Tuning a nanobody against a DUF4326 domain-containing protein

The target is a DUF4326 domain-containing protein: MPQRIQRKRTKGWRMPEGAVYVGRPTKWGNPWQVGPAMSPAGAVWRYNDAALGRLGRFAYGVPDVATIRAELAGRDLACWCPLGRPCHADVLLELANGGDPQ

The starting nanobody is: DVQLVESGGGLVQPGGSLRLSCVASGFTVSEFITGWVRQAPGKGLEWVSYISRRGNTDYADSVEGRFAISRDNAKNTLYLQMNRLKPEDTAVYYCAKEYPGGGPSPSQGFEIAGQGTQVTVSS

Predicted complex (target, then binder):
């Protein structure tokens, strides 16, 4: 089962073979930034809507479901976000591996 | 035309509770991500809590376990139950709604259209 991986800065940590980094500045990165009026989960919910095409032309280059499936299916996905916190990598995992859109 | 009317604020002692309401018109609250932000005197905006269209919630670390967001779709109203209030919770509280589409920029989260409601926590 493909999994979300937290990329770490600790000495000795290595990206597992076959994993894909999905943070910025890759095309998989979440354009919505956490800030004074943007919660972590809120940013992820926006990313989900963009990937599903619900936001129209102002989706800031977020890849569509077809692209996500073609390139990320079966791959573990890495980002800097702690595993217990909201992360757009969870959206990518679900969409890449046949999950229903929320 | 979107309108958000906040109410329920007031003066309360530390440890007290308040329930804020936000009556919405011009949109259906359950069709958008909605939530609460606050602005303490002399400070910038700070998000407090959001609720997704499906009802999933997010809370700022400073309020988690003490505040609860909810909505009543029949009344098109968003609520914030605030328990165990502390002086640092003193602020004007605004309800917020996600921008339609991608919004004005990725760095701007949600629109705020109301005048807010004052919460003052003081002994």
């Amino acid at each position: 089962m493909p999994q979300r991986i937290q990329r770490k800065r600790t000495k000795g940590w290595r990206m597992p073979e076959g994993a894909v980094y999905v943070g910025r500045p890759t095309k998989w990165g979440n354009p919505w930034q956490v800030g004074p009026a943007m919660s972590p989960a809120g940013a992820v919910w926006r990313y989900n809507d963009a990937a599903l095409g619900r936001l129209g032309r102002f989706a800031y280059g977020v890849p569509d479901v077809a692209t996500i499936r073609a390139e990320l299916a079966g791959r573990d996905l890495a980002c800097w976000c702690p595993l217990g916190r909201p992360c757009h990598a969870d959206v990518l995992l679900e969409l890449a591996n046949g999950g229903d859109p929320q | 035309d979107v309108q958000l009317v906040e109410s329920g604020g007031g003066l309360v002692q530390p440890g007290g509770s308040l329930r804020l309401s936000c009556v919405a018109s011009g949109f259906t609250v359950s069709e958008f991500i909605t939530g609460w932000v606050r602005q303490a005197p002399g400070k910038g905006l700070e998000w407090v809590s959001y609720i997704s269209r499906r009802g999933n919630t997010d809370y700022a670390d400073s309020v988690e376990g003490r505040f609860a967001i909810s909505r009543d779709n029949a009344k098109n109203t968003l609520y914030l139950q605030m328990n165990r209030l502390k002086p640092e919770d003193t602020a004007v509280y605004y309800c917020a709604k996600e921008y339609p589409g991608g919004g004005p920029s990725p760095s701007q989260g949600f629109e705020i259209a109301g005048q807010g409601t004052q919460v003052t926590v003081s002994s």

The site centres on a target helix carrying Trp45, Arg46 and Asp49. Beside it lie the target's loop from Pro31 to Ser39 and another loop bearing Phe58 and Tyr60. Residues are numbered sequentially along each chain, without an antibody numbering scheme.

Every structure and outcome here is a computed prediction, and none comes from a laboratory test. Each candidate makes one change to the baseline, the best design so far.

What happens with G101W, where the binder's Gly101 makes a backbone hydrogen bond to target Arg46? The change is expected to help, and it joins the baseline. Tryptophan keeps that bond and rests against target Phe58, while binder Phe110 gains contact with target Arg46. The added aromatic packing probably explains the gain.

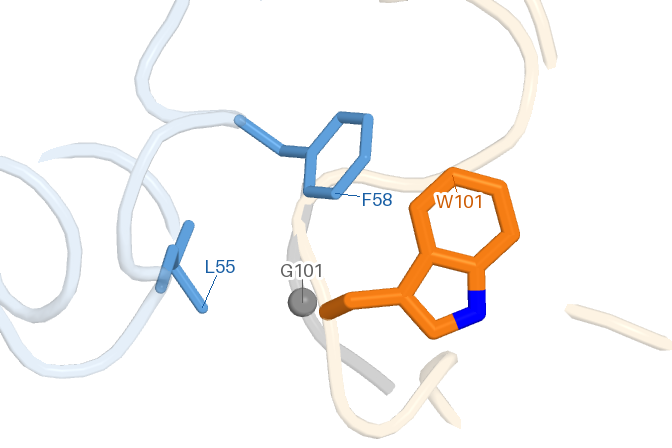
G101W, with the old residue in gray, the new one in orange, and target Leu55 and Phe58 in blue. Each close-up shows one of several predicted models, with close polar atoms joined by dashes; some don't hold up in repeat predictions, and the text doesn't count them.

Binder Arg53 forms a salt bridge with target Asp49 but sits near the like-charged target Arg54, so how does R53Y fare? It is expected to hurt badly. The candidate has no reliable placement on the target, suggesting that the salt bridge outweighs any repulsion.

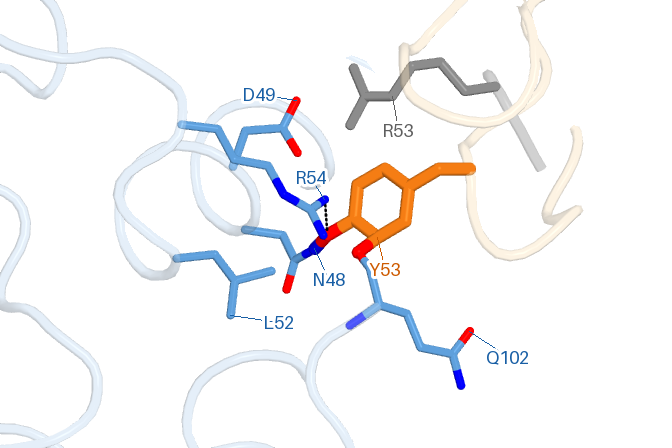
R53Y near target Asp49 and Arg54.

What about R54L, given that the binder's own Arg54 lies against target Gln102 and hydrogen bonds to it? Little difference is expected, and the baseline stays. Leucine finds no lasting contact. Gln102 ends the target chain and may be too mobile to contribute much.

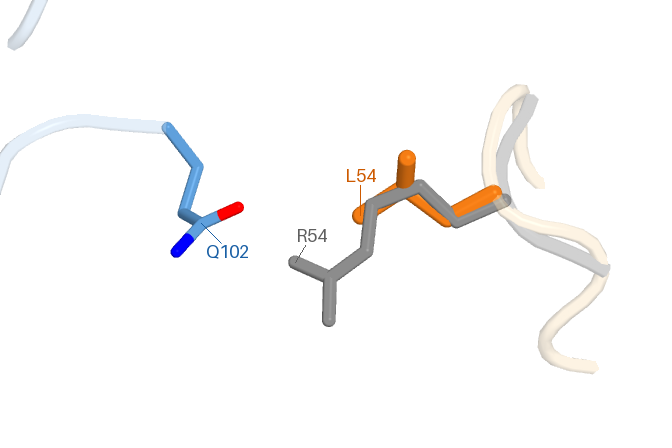
R54L beside target Gln102.

How does G103D play out, where the backbone of binder Gly103 hydrogen bonds to target Tyr60? This is expected to hurt greatly, and no dependable bound structure emerges. The binder's loop may need glycine's small size or its unusual backbone freedom.

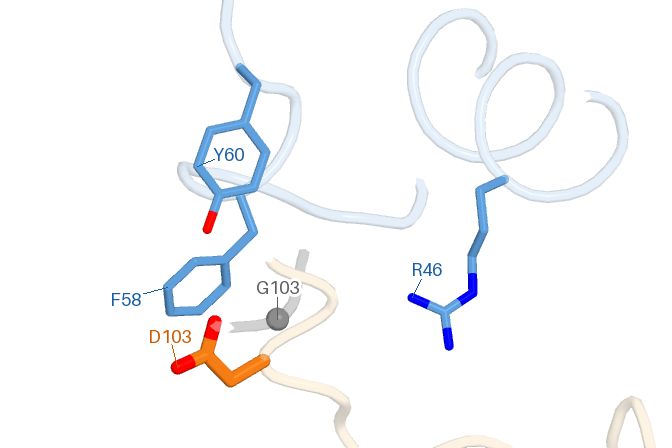
G103D with target Arg46, Phe58 and Tyr60.

Binder Gly109 only grazes target Ala37 and Met38, so what does G109P do? The expected effect is neutral, and the change is not kept. Proline meets target Trp32, Met38 and Arg46, and binder Gly102 gains a backbone bond to target Phe58. However, binder Val37 and Tyr50 lose packing with target Ala37, and binder Asp61 loses its salt bridge to target Arg85. Gains and losses seem to cancel.

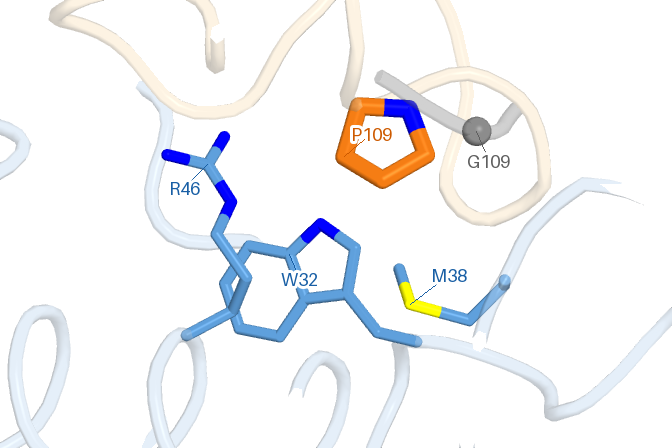
G109P near target Trp32, Met38 and Arg46, with the old binder overlaid on the new pose.

What if G103Y puts an aromatic ring on binder Gly103, the backbone partner of target Tyr60? It is expected to hurt severely, leaving the binding arrangement uncertain. Since both an acid and a neutral ring fare poorly, the likely problem is the loss of glycine itself.

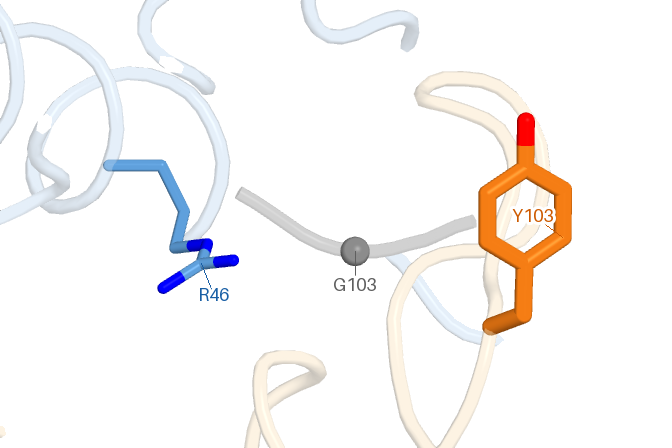
G103Y near target Arg46, with the candidate overlaid on the earlier design's pose.

Binder Asp58 hydrogen bonds to target Ser39 and to the backbone of target Ala41, which it also rests against. What follows from D58L? The swap is expected to hurt a great deal, and the nanobody cannot be placed with confidence. Leucine is similar in size, but its side chain cannot accept hydrogen bonds, a probable liability at the start of the target's helix.

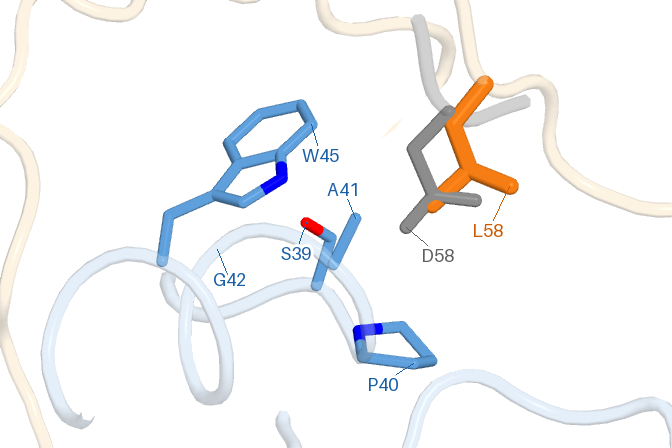
D58L beside target Ser39, Ala41 and Trp45.

How does Y50N do, when binder Tyr50 hydrogen bonds to the backbone of target Ala37 and touches target Ala37, Ser39 and Trp45? It is expected to hurt sharply. Asparagine bonds to Ser39 and still reaches Trp45, but the Ala37 contacts vanish. Binder Trp101 also loses its bond to target Arg46, and binder Phe110 leaves target Gly42 and Arg46. The tyrosine may help seat the wider interface.

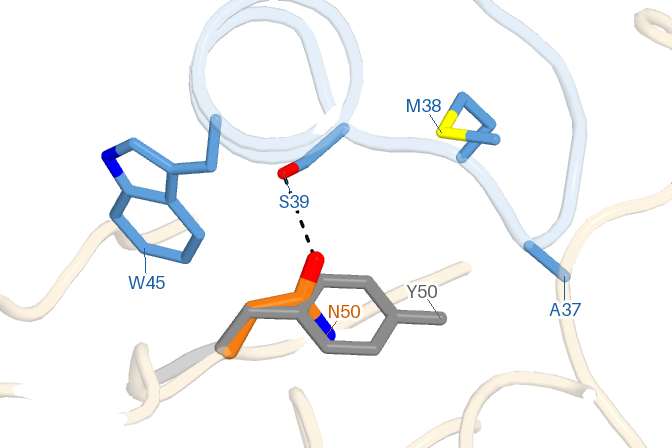
Y50N among target Ala37, Ser39 and Trp45.

Binder Phe110 lies against target Met38, Gly42 and Arg46, with a backbone bond to target Ala37. What does F110T bring? It is expected to hurt. Threonine touches and hydrogen bonds to Ala37 alone. Binder Asn56 and Asp58 pick up target Trp45, but other contacts go, including binder Tyr99's bond to target Arg46. Threonine is probably too small to cover the ring's patch.

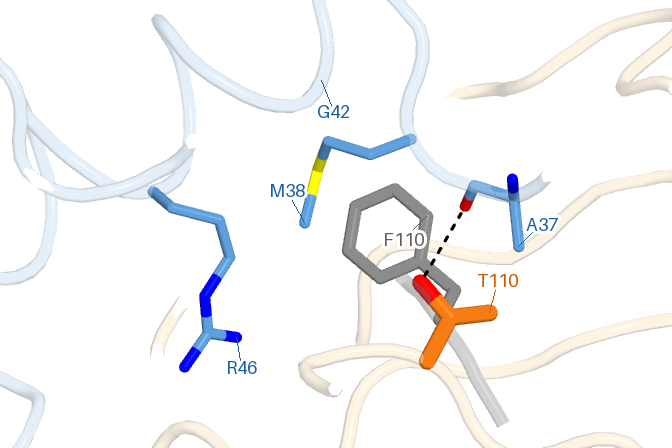
F110T with target Ala37, Met38, Gly42 and Arg46.

What comes of P104T, where binder Pro104 just brushes target Tyr60? The change is expected to hurt heavily, and it yields no trustworthy complex. So slight a contact cannot explain this, but proline's rigid ring may hold the binder's loop in shape.

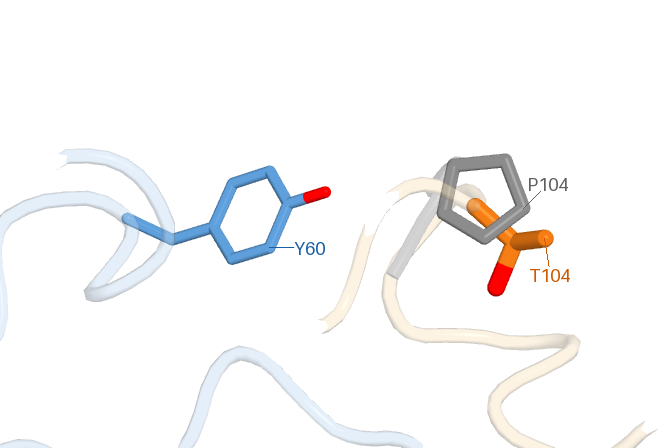
P104T beside target Tyr60.

Binder Glu98 makes a salt bridge with target Arg46 while sitting close to the negative target Asp49. Which way does E98Y go? It is expected to hurt badly, with no clear docking geometry. Losing the charge pair, perhaps along with added bulk, seems to cost more than relieving the repulsion gains.

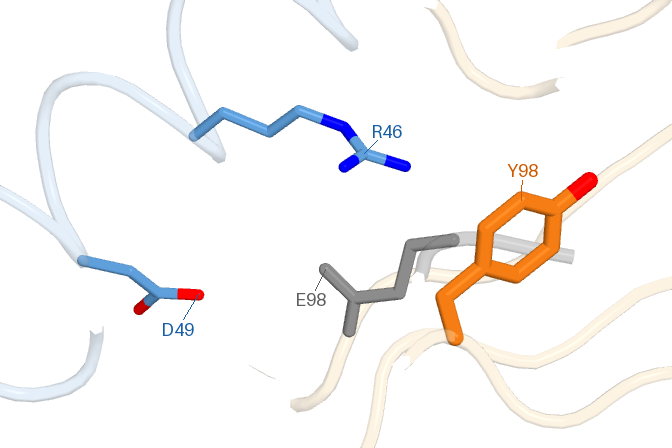
E98Y near target Arg46 and Asp49.

And E98H, which replaces the same partner of target Arg46 with a smaller, polar ring? This too is expected to hurt greatly, and the placement is again unresolved. Neither replacement is negatively charged, which points to the salt bridge as the important feature.

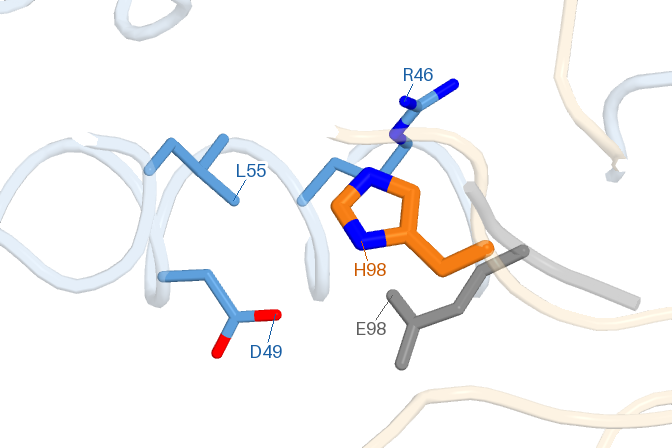
E98H near target Arg46, Asp49 and Leu55.

What does Y50F do by removing only the hydroxyl of binder Tyr50, which bonds to the backbone of target Ala37? It is expected to hurt, though less than asparagine. The ring still meets target Ser39 and Trp45, but the bond is gone. Binder Trp47 also loses target Ala37 and Met38, and binder Phe110 loses target Gly42. Ring and hydroxyl both appear to contribute.

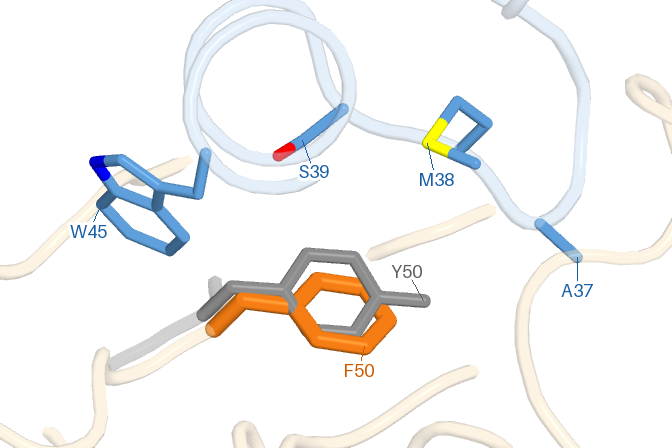
Y50F among target Ala37, Ser39 and Trp45.

Binder Pro106 nestles against target Pro31, Trp32 and Tyr60 and shares a backbone hydrogen bond with target Gln33. How does P106I compare? It is expected to hurt severely, and no convincing fit is found. Isoleucine is also hydrophobic, so proline's compact shape and constrained backbone are probably what count.

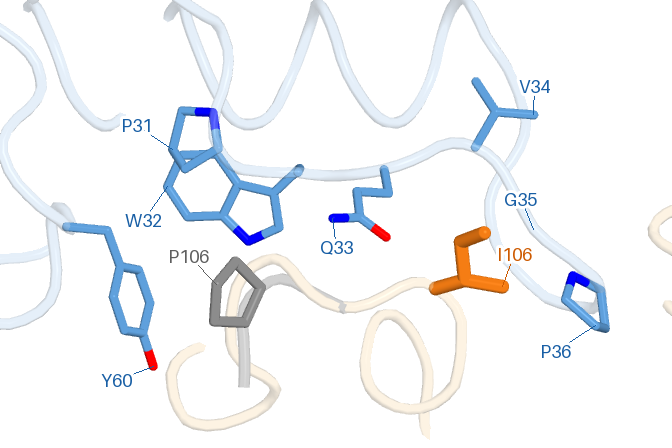
P106I near target Pro31, Trp32, Gln33 and Tyr60, with the candidate overlaid on the earlier design's pose.

What if D58W sets a large ring where binder Asp58 bonds to target Ser39 and Ala41? That is expected to hurt a great deal, leaving the bound position in doubt. As with leucine, hydrophobic surface seems a poor substitute for a small hydrogen bond acceptor.

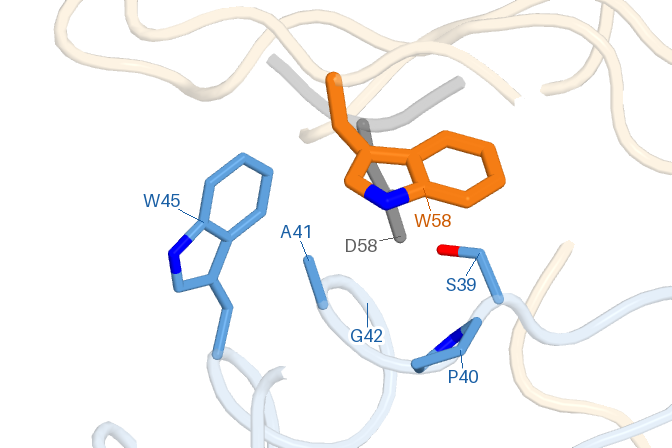
D58W beside target Ser39, Ala41 and Trp45.

How about P104V, a nonpolar replacement for the binder proline that skims target Tyr60? It is expected to hurt sharply. Valine's backbone bonds to Tyr60, but binder Val37, Trp47 and Tyr99 lose contacts with target Ala37, Met38 and Arg46, respectively. Together with the threonine result, this suggests a structural role for the proline.

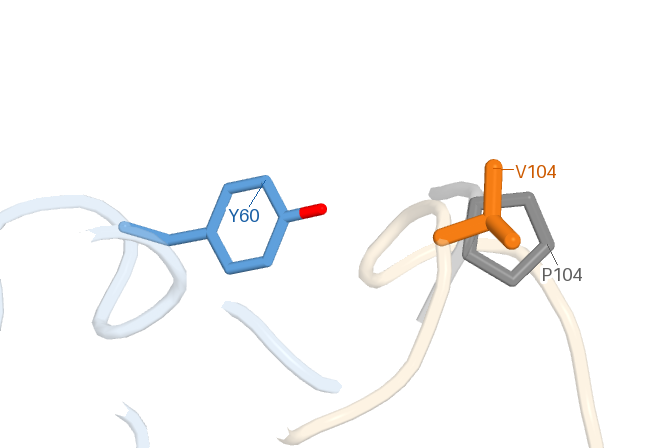
P104V beside target Tyr60.

Binder Ile33 leans on target Trp45, so what is the effect of I33H? It is expected to help, and it joins G101W in the baseline. Histidine keeps the Trp45 contact and adds a hydrogen bond to target Asp49. Elsewhere, binder Gly102 gains a backbone bond to target Phe58, while some packing against target Ala37 and Pro31 is lost. A polar ring plausibly suits a spot where an aromatic residue and an acid sit together.

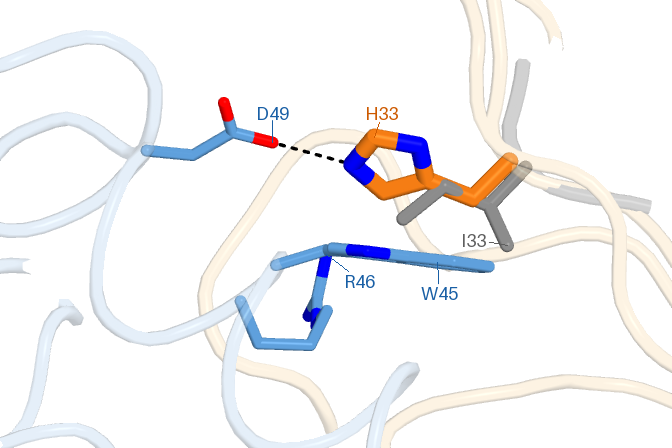
I33H with target Trp45, Arg46 and Asp49.

What does G109L offer, now that binder Gly109 lightly contacts target Trp32, Met38 and Arg46? The change is expected to hurt, and it is dropped. Leucine presses against Met38 and Arg46, and binder Pro106 gains target Trp32. Yet binder Gly102 loses its bond to Trp32, and binder Val37 and Trp47 lose target Ala37 and Met38, respectively. As with proline, filling this space seems to displace other contacts.

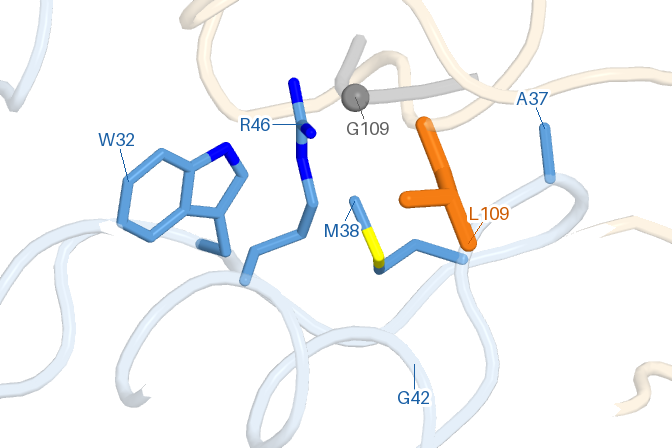
G109L among target Trp32, Met38 and Arg46.

The best design carries G101W and I33H: DVQLVESGGGLVQPGGSLRLSCVASGFTVSEFHTGWVRQAPGKGLEWVSYISRRGNTDYADSVEGRFAISRDNAKNTLYLQMNRLKPEDTAVYYCAKEYPWGGPSPSQGFEIAGQGTQVTVSS

It is predicted to bind far better than the starting nanobody, with moderate confidence in the modelled interface.

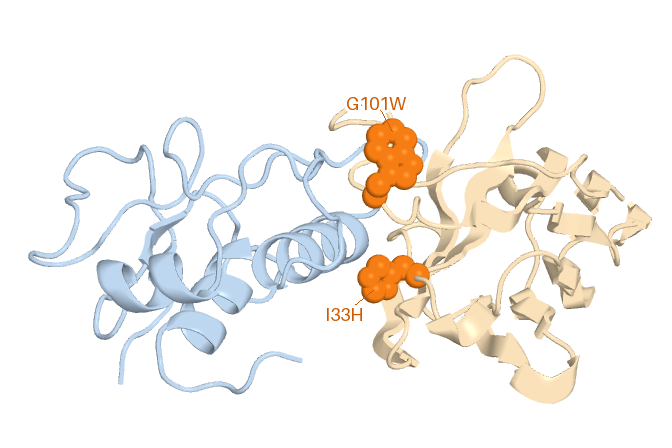
The final complex, with the target in pale blue, the binder in pale orange, and the G101W and I33H side chains as orange spheres.

The predictions favor a binder that matches the target helix in both charge and shape. Binder Glu98 and Arg53 supply opposite charges for target Arg46 and Asp49, while a polar ring at binder position 33 serves target Trp45 and Asp49 together. Where the target's loop enters the helix, they favor a small acceptor at binder position 58, tyrosine's ring and hydroxyl at 50, and a large hydrophobic ring at 110.

In the binder's long loop, they favor tryptophan at 101 to reach target Phe58, with Gly103, Pro104 and Pro106 left intact, probably to position the backbone for hydrogen bonding. Binder Arg54 appears replaceable, and neither side chain tried at binder position 109 brings a net gain. The changes to avoid are those that trade the salt bridges or hydrogen bonds around the helix for bulk, trim the aromatic contacts, or disturb the residues that seem to shape the loop, even where they hardly meet the target.